Researcher: The target is a Bacillaceae protein of the phosphoadenosine phosphosulfate reductase family, with this sequence: MKTIAWFSGGVSSFISIYLLKDQIDEIYFIDVKEQHPDTYRFLRDCEKAIGRKFTIIKNEKTHSAMDTIRKRRYINGPSGAPCTSELKRKVRQRWEQTQDDLLRYVWGYDSEEKHRAERLLQTTPEHEHVFPLIDAMLTKDEVHGLLERLGIKRPLMYELGFRNNNCVGCVKGGMGYWNIIRKHFPERFKEMAALEREIGATCIKGIYLDELEPGRGHIEDEVMGECGILCEIAYGNIVG

The starting design is a 74-residue minibinder: MEELKAIDRELEELIRQAKKPDHKAYLKVLRLEARRVMKVVERTGLKTKEIREDVRRHTNTIRQDVIDFVREYQ

The predicted pose of the binder on its target:
């Protein structure tokens, strides 16, 4: 049995690793071009805090979410976003093909996300899965509080008002998310808006980003999951 | 085992009193550790000297961590 953690770049992901640091065999981070640069500072701080190396891997042919979307000609589909599929899920699946051991995965779902854990257990029964944040009954606020207690500065995206550390300009975001992206990352907003028009698809159902009114949406009311290494359904019973 | 149960009860009260999320989170982690040690005691019955020594070390570490928390945040 080999215990693996897939570090997402997020606070919850690290705290789950921290709680099980002596039980985890290998820690991987999947590199995607559109990650905020401060994610790498956070990764280094996490390595230092637990004395463990995080192995960085990526899709060897491409690691750009924007390029992947452009090539695949869709933004959201029945199996989720093409960037998640090509840059996360398939990278994990190729890695798994080189493994001889039974696998146990460590996940960063907190006590308010039990439904995601239950869904994962049903859809991926070939592996063991552990949920240290749920086991400790930690809420999202408590998870962030523990990081603060460890003296680790959280990724800059959280300080800008985002609720996760997904790629800058994640296609899973709603109106509130994209208006905060427009405020802090206007060039990325423009790039995605242009890509939407190029391919005739939208991040937000029924609305092109260049039609989105500033001030629309409220990010606290939006359901936006962390970008994961498993199938993410934008339009199904997986979406919370 | 009786010491672990006392630690668990103290942590329950400390968690109830804590106002700050980082304090609650830390105390909840300590409680999880205490309960893990309690499960080792139940599963093993403290059959070997090695197990008894490990349980004692972990229990003492948890107790000291609780003492240190209380001293810092009284």

How does it sit?

Modeller: Its second helix lies against the target. Binder P21, D22, K24, A25 and K28 gather around target D141, E142 and G145. Binder Y26 meets target R149, V29 meets target L19, and L32 meets target D135 and A136. The structures, and every gain, loss or tie in binding, are computed rather than measured.

Researcher: What happens with P21S and Y73S together?

Modeller: Binder P21 rests against target D141 and E142, while Y73, in the third helix, grazes target R149. Computed binding goes down, and the mutant has no reliable placement. Serine lacks both proline's rigidity and tyrosine's broad ring, so either edit could be responsible. The starting design remains the incumbent, the best so far.

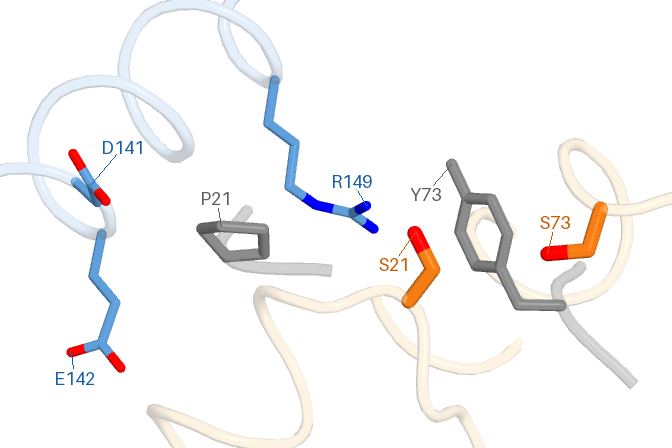
P21S and Y73S are shown near target D141, E142 and R149, with old side chains gray, new ones orange and target residues blue. In every panel, a dashed line is a polar contact in that particular model; the text follows the consensus of the predictions, so the two can differ.

Researcher: And R56E, a charge reversal?

Modeller: R56, in the binder's third helix, has no lasting contact with the target. Computed binding stays about level, although the mutant's pose is uncertain. This charge seems to matter little here, and the edit is not kept.

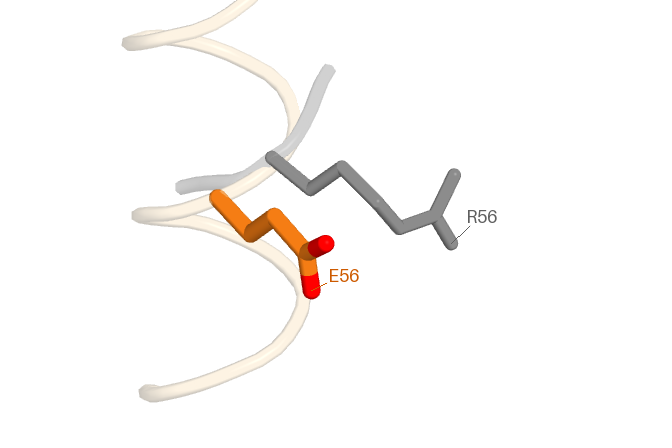
R56E is shown with no target residue close enough to draw.

Researcher: What about D22R with F69D?

Modeller: Binder D22 lies against target G145, and F69, in the third helix, brushes target R149. The pair is predicted to impair binding and is dropped. No dependable pose emerges. Arginine may fit poorly against G145, or losing phenylalanine may loosen the binder's fold.

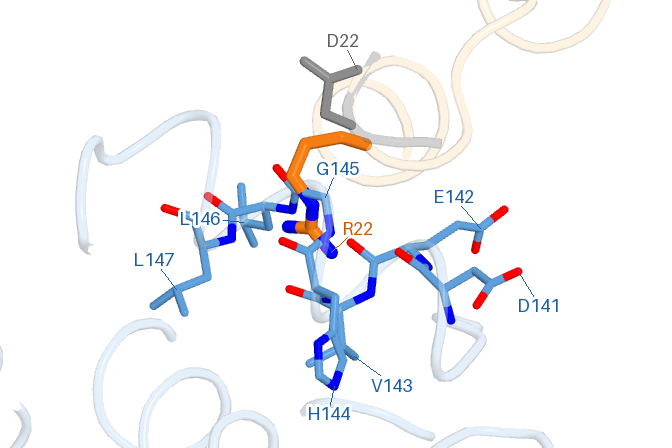
D22R is overlaid on the incumbent's pose near target D141, E142, G145 and L146.

Researcher: How does V29D fare?

Modeller: Binder V29 touches target L19. With aspartate there, computed binding goes down and the placement is uncertain, so valine stays. A charged group beside leucine would probably give up water without finding a polar partner.

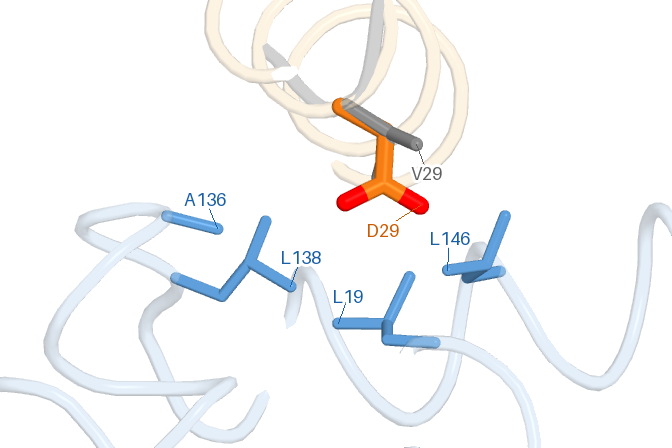
V29D is overlaid on the incumbent's pose near target L19, A136, L138 and L146.

Researcher: What do A25G and L32W do together?

Modeller: Binder A25 sits against target E142, and L32 against target D135 and A136. The pair is predicted to boost binding greatly, and this mutant becomes the incumbent. W32 keeps leucine's partners and also reaches target L19 and L20. G25 only skims target L138, E142 and L146, while binder V29 gains contact with L146. The large indole ring plausibly covers more hydrophobic surface, and glycine may let the helix settle closer, but this mutant alone cannot divide the credit.

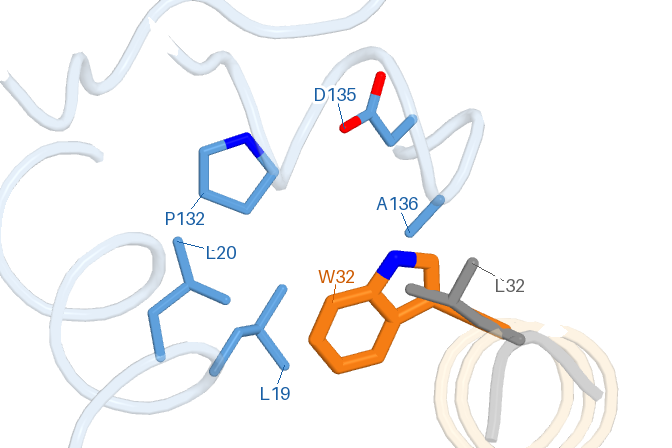
L32W is shown with target L19, L20, P132, D135 and A136.

Researcher: What comes of D22I with Y26L?

Modeller: Binder D22 contacts target G145, and Y26 leans on target R149. Computed binding goes down sharply against the new incumbent, and both edits are discarded. The pose is unresolved. Leucine cannot stack against arginine as an aromatic ring can, though isoleucine at 22 could also be the cause.

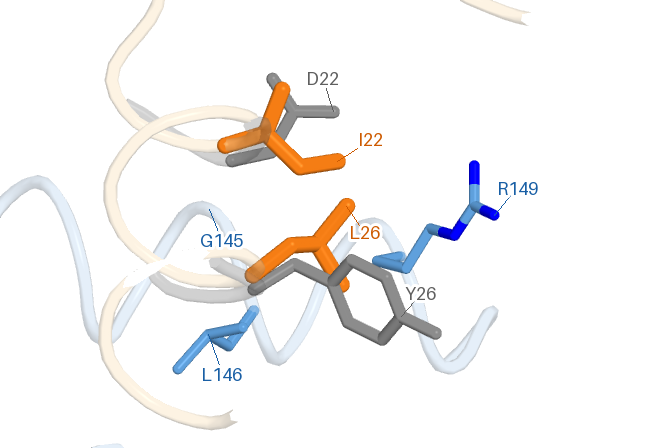
D22I and Y26L are shown with target G145, L146 and R149.

Researcher: And Y26E alone?

Modeller: This replaces the same tyrosine beside target R149, and it is predicted to diminish binding greatly. Glutamate could in principle form a salt bridge with arginine, but no trustworthy pose appears. The position seems to need tyrosine's broad, flat surface more than an opposite charge, so Y26 stays.

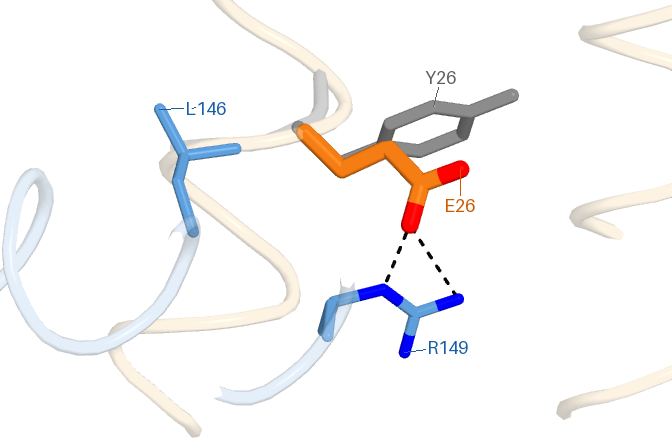
Y26E is shown with target L146 and R149.

Researcher: How about P21H with K28R?

Modeller: Binder P21 touches target D141 and E142. K28 lies against target L138 and E142, forms a salt bridge with E142 and hydrogen-bonds to the backbone of target M137. The pair is predicted to impair binding severely and is set aside. The mutant cannot be placed with confidence. Arginine keeps the charge, but its wider tip may not fit lysine's site; the loss of proline is another possible explanation.

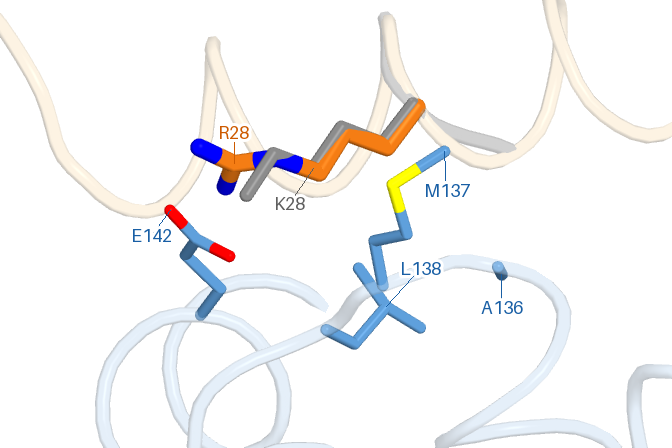
K28R is overlaid on the incumbent's pose near target A136, M137, L138 and E142.

Researcher: What does R35F do?

Modeller: R35, on the binder's second helix, only just reaches target M137. Computed binding goes down steeply, with no convincing pose, and arginine stays. So light a contact does not explain so large a loss.

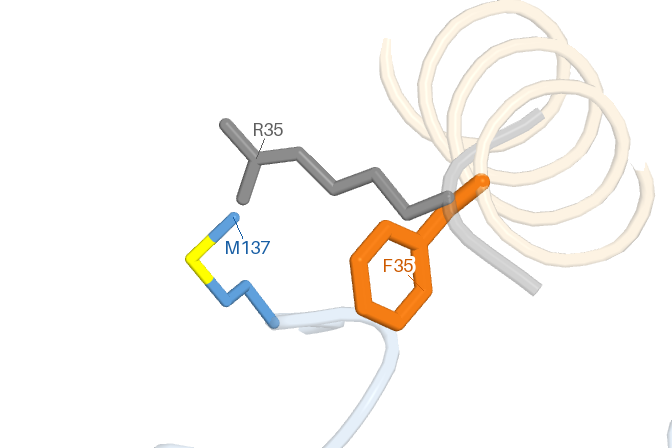
R35F is shown with target M137.

Researcher: And W32F, one aromatic for another?

Modeller: Binder W32 spans target L19, L20, D135 and A136. Phenylalanine is predicted to diminish binding substantially and is rejected. The placement becomes unreliable, perhaps because the smaller ring cannot bridge the whole patch.

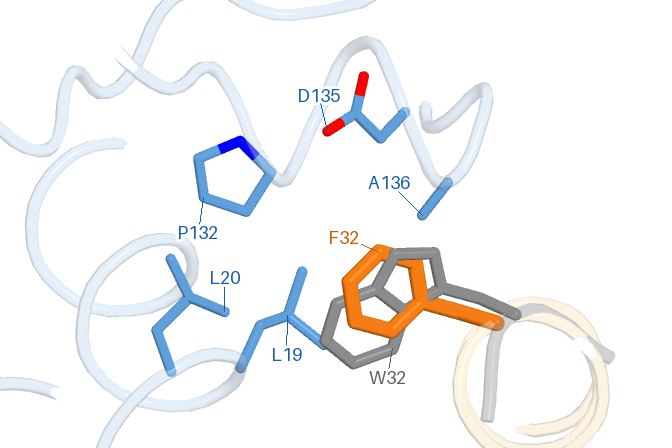
W32F is shown with target L19, L20, P132, D135 and A136.

Researcher: What happens with K28E?

Modeller: It replaces the lysine that engages target M137, L138 and E142. Computed binding goes down a long way, so the incumbent stands. The binder adopts a different pose, with E28 against target Q97. At the original site, glutamate would probably repel E142, and it could not donate the hydrogen bond to the M137 backbone.

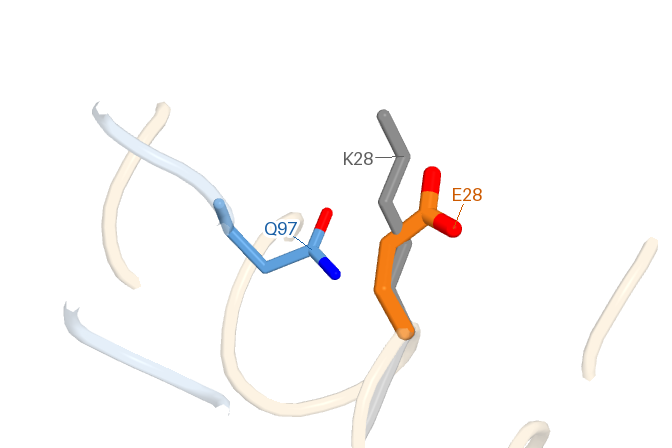
K28E is shown in an overlay of the two binders, with target Q97.

Researcher: How does R36M fare?

Modeller: R36, on the binder's second helix, lightly touches target L20 and Q23. The edit is predicted to impair binding heavily and is not kept. There is no settled pose. Arginine's charge or hydrogen bonding may help at this edge, but its faint contacts leave the reason unclear.

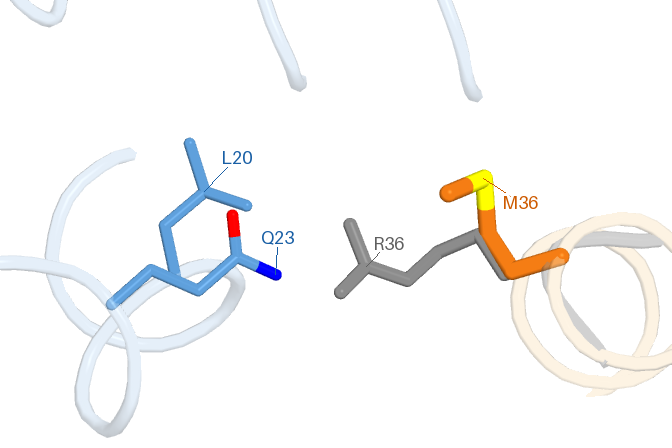
R36M is overlaid on the incumbent's pose near target L20 and Q23.

Researcher: And K28F?

Modeller: Here a hydrophobic ring replaces the lysine beside target M137, L138 and E142. Computed binding goes down drastically, and K28 stays. The binder again shifts, putting F28 against target Q97. Since a neutral residue also loses the pose, repulsion is unlikely to be the whole story; lysine's salt bridge and hydrogen bond probably help fix the helix in place.

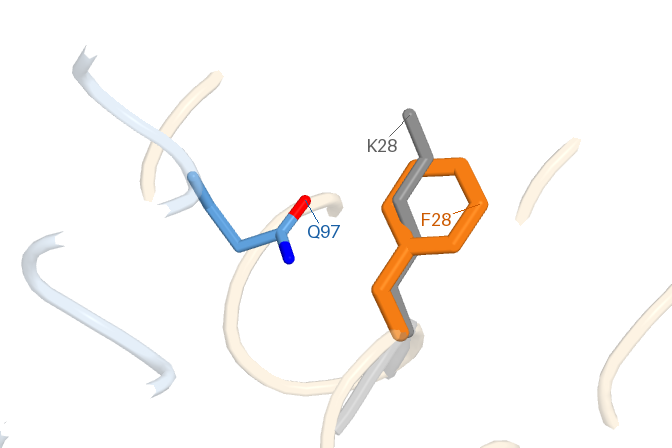
K28F is shown in an overlay of the two binders, with target Q97.

Researcher: What about P21N with G25W?

Modeller: Binder P21 meets target D141 and E142, and G25 passes close to target L138, E142 and L146. Together the edits are predicted to diminish binding sharply, and neither is retained. The pose is uncertain. Tryptophan may be too bulky where the helix runs so near the target, but the proline changes too, so the cause is not isolated.

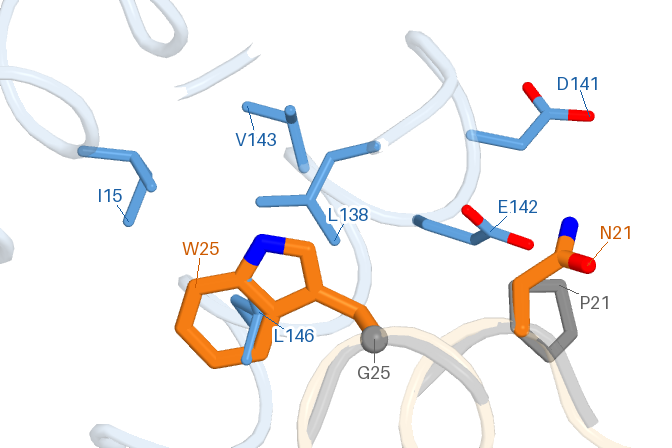
G25W and P21N are overlaid on the incumbent's pose near target L138, D141, E142 and L146.

Researcher: What does D8E do?

Modeller: D8, in the binder's first helix, makes no steady contact with the target. The edit is predicted to improve binding and joins the incumbent. E8 makes no steady contact either, so the interface does not explain the gain. Glutamate generally suits helices better than aspartate and might steady the fold.

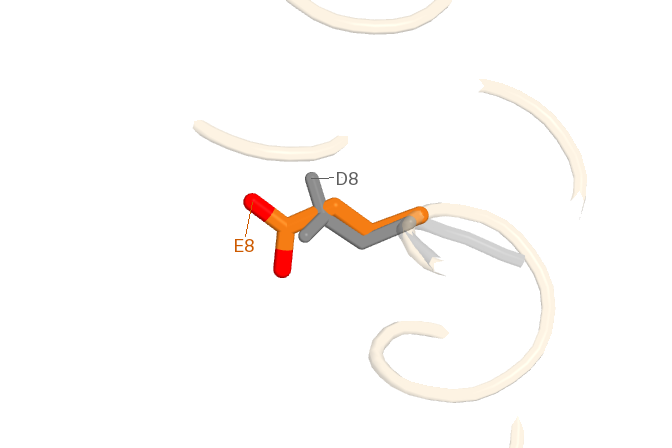
D8E is shown with no target residue close enough to draw.

Researcher: And H58K?

Modeller: H58, in the binder's third helix, has no persistent target partner. Computed binding goes up, and this mutant takes over as the incumbent. K58 also stays clear of the target, so any benefit is presumably indirect, perhaps through lysine's helical preference or its positive charge.

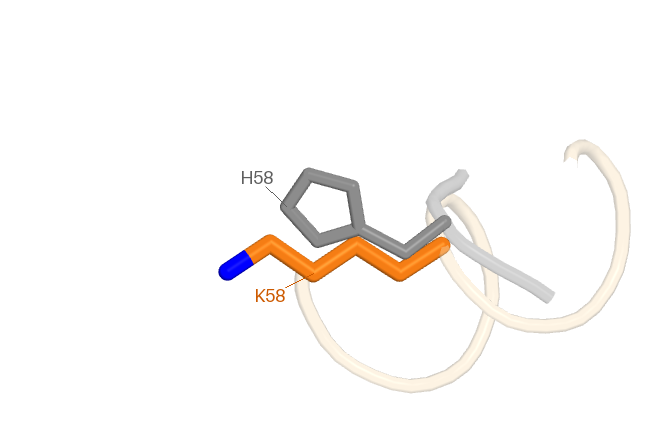
H58K is shown with no target residue near enough to include.

Researcher: What about W32L, which restores the starting residue?

Modeller: Binder W32 covers target L19, L20, D135 and A136. Without it, computed binding goes down by a wide margin, so tryptophan stays. L32 keeps D135 and A136 but loses both leucines, and a new hydrogen bond from binder R36 to the backbone of target L19 does not compensate. Because G25 is still present, this isolates a major contribution from tryptophan, probably its reach across the patch. Whether glycine helps on its own remains unknown.

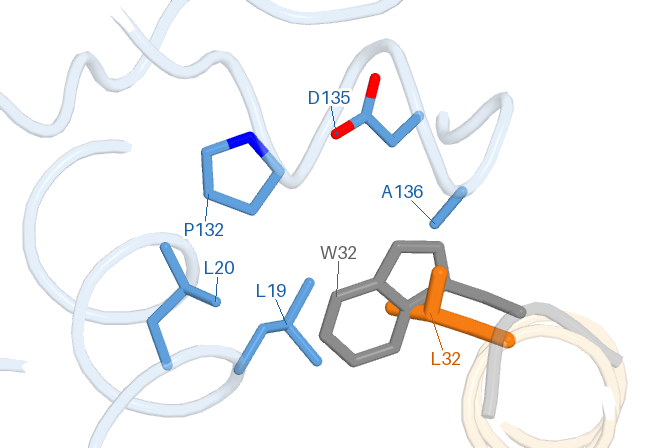
W32L is shown with target L19, L20, P132, D135 and A136.

Researcher: Which design comes out best overall?

Modeller: The one carrying D8E, A25G, L32W and H58K. It is predicted to improve binding greatly over the start, and its modelled interface is confident. Its sequence is: MEELKAIERELEELIRQAKKPDHKGYLKVLRWEARRVMKVVERTGLKTKEIREDVRRKTNTIRQDVIDFVREYQ

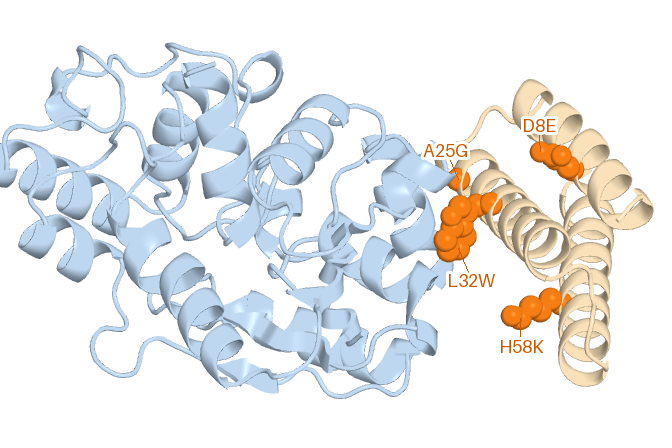
The whole final complex is shown with the target pale blue, the binder pale orange and side chains that differ from the start as orange spheres.

Researcher: So what does this target want from a binder?

Modeller: The predictions favor a helix offering tryptophan at 32 to target L19, L20, D135 and A136, and lysine at 28 to target E142 and the M137 backbone. They also favor tyrosine at 26 against target R149, and a nonpolar residue such as valine at 29 against target L19 and L146.

Binder P21, D22, K24 and G25 line the stretch around target D141, E142 and G145. Keeping them is the cautious choice, since 21, 22 and 25 change only in paired edits and 24 is untested. Away from the interface, E8 and K58 are favored for reasons the contacts do not reveal.

The predictions argue against shrinking 32 to leucine or phenylalanine, putting an acid at 26, 28 or 29, and trading K28, R35 or R36 for a hydrophobic residue. With less certainty, they also argue against bulk at 25.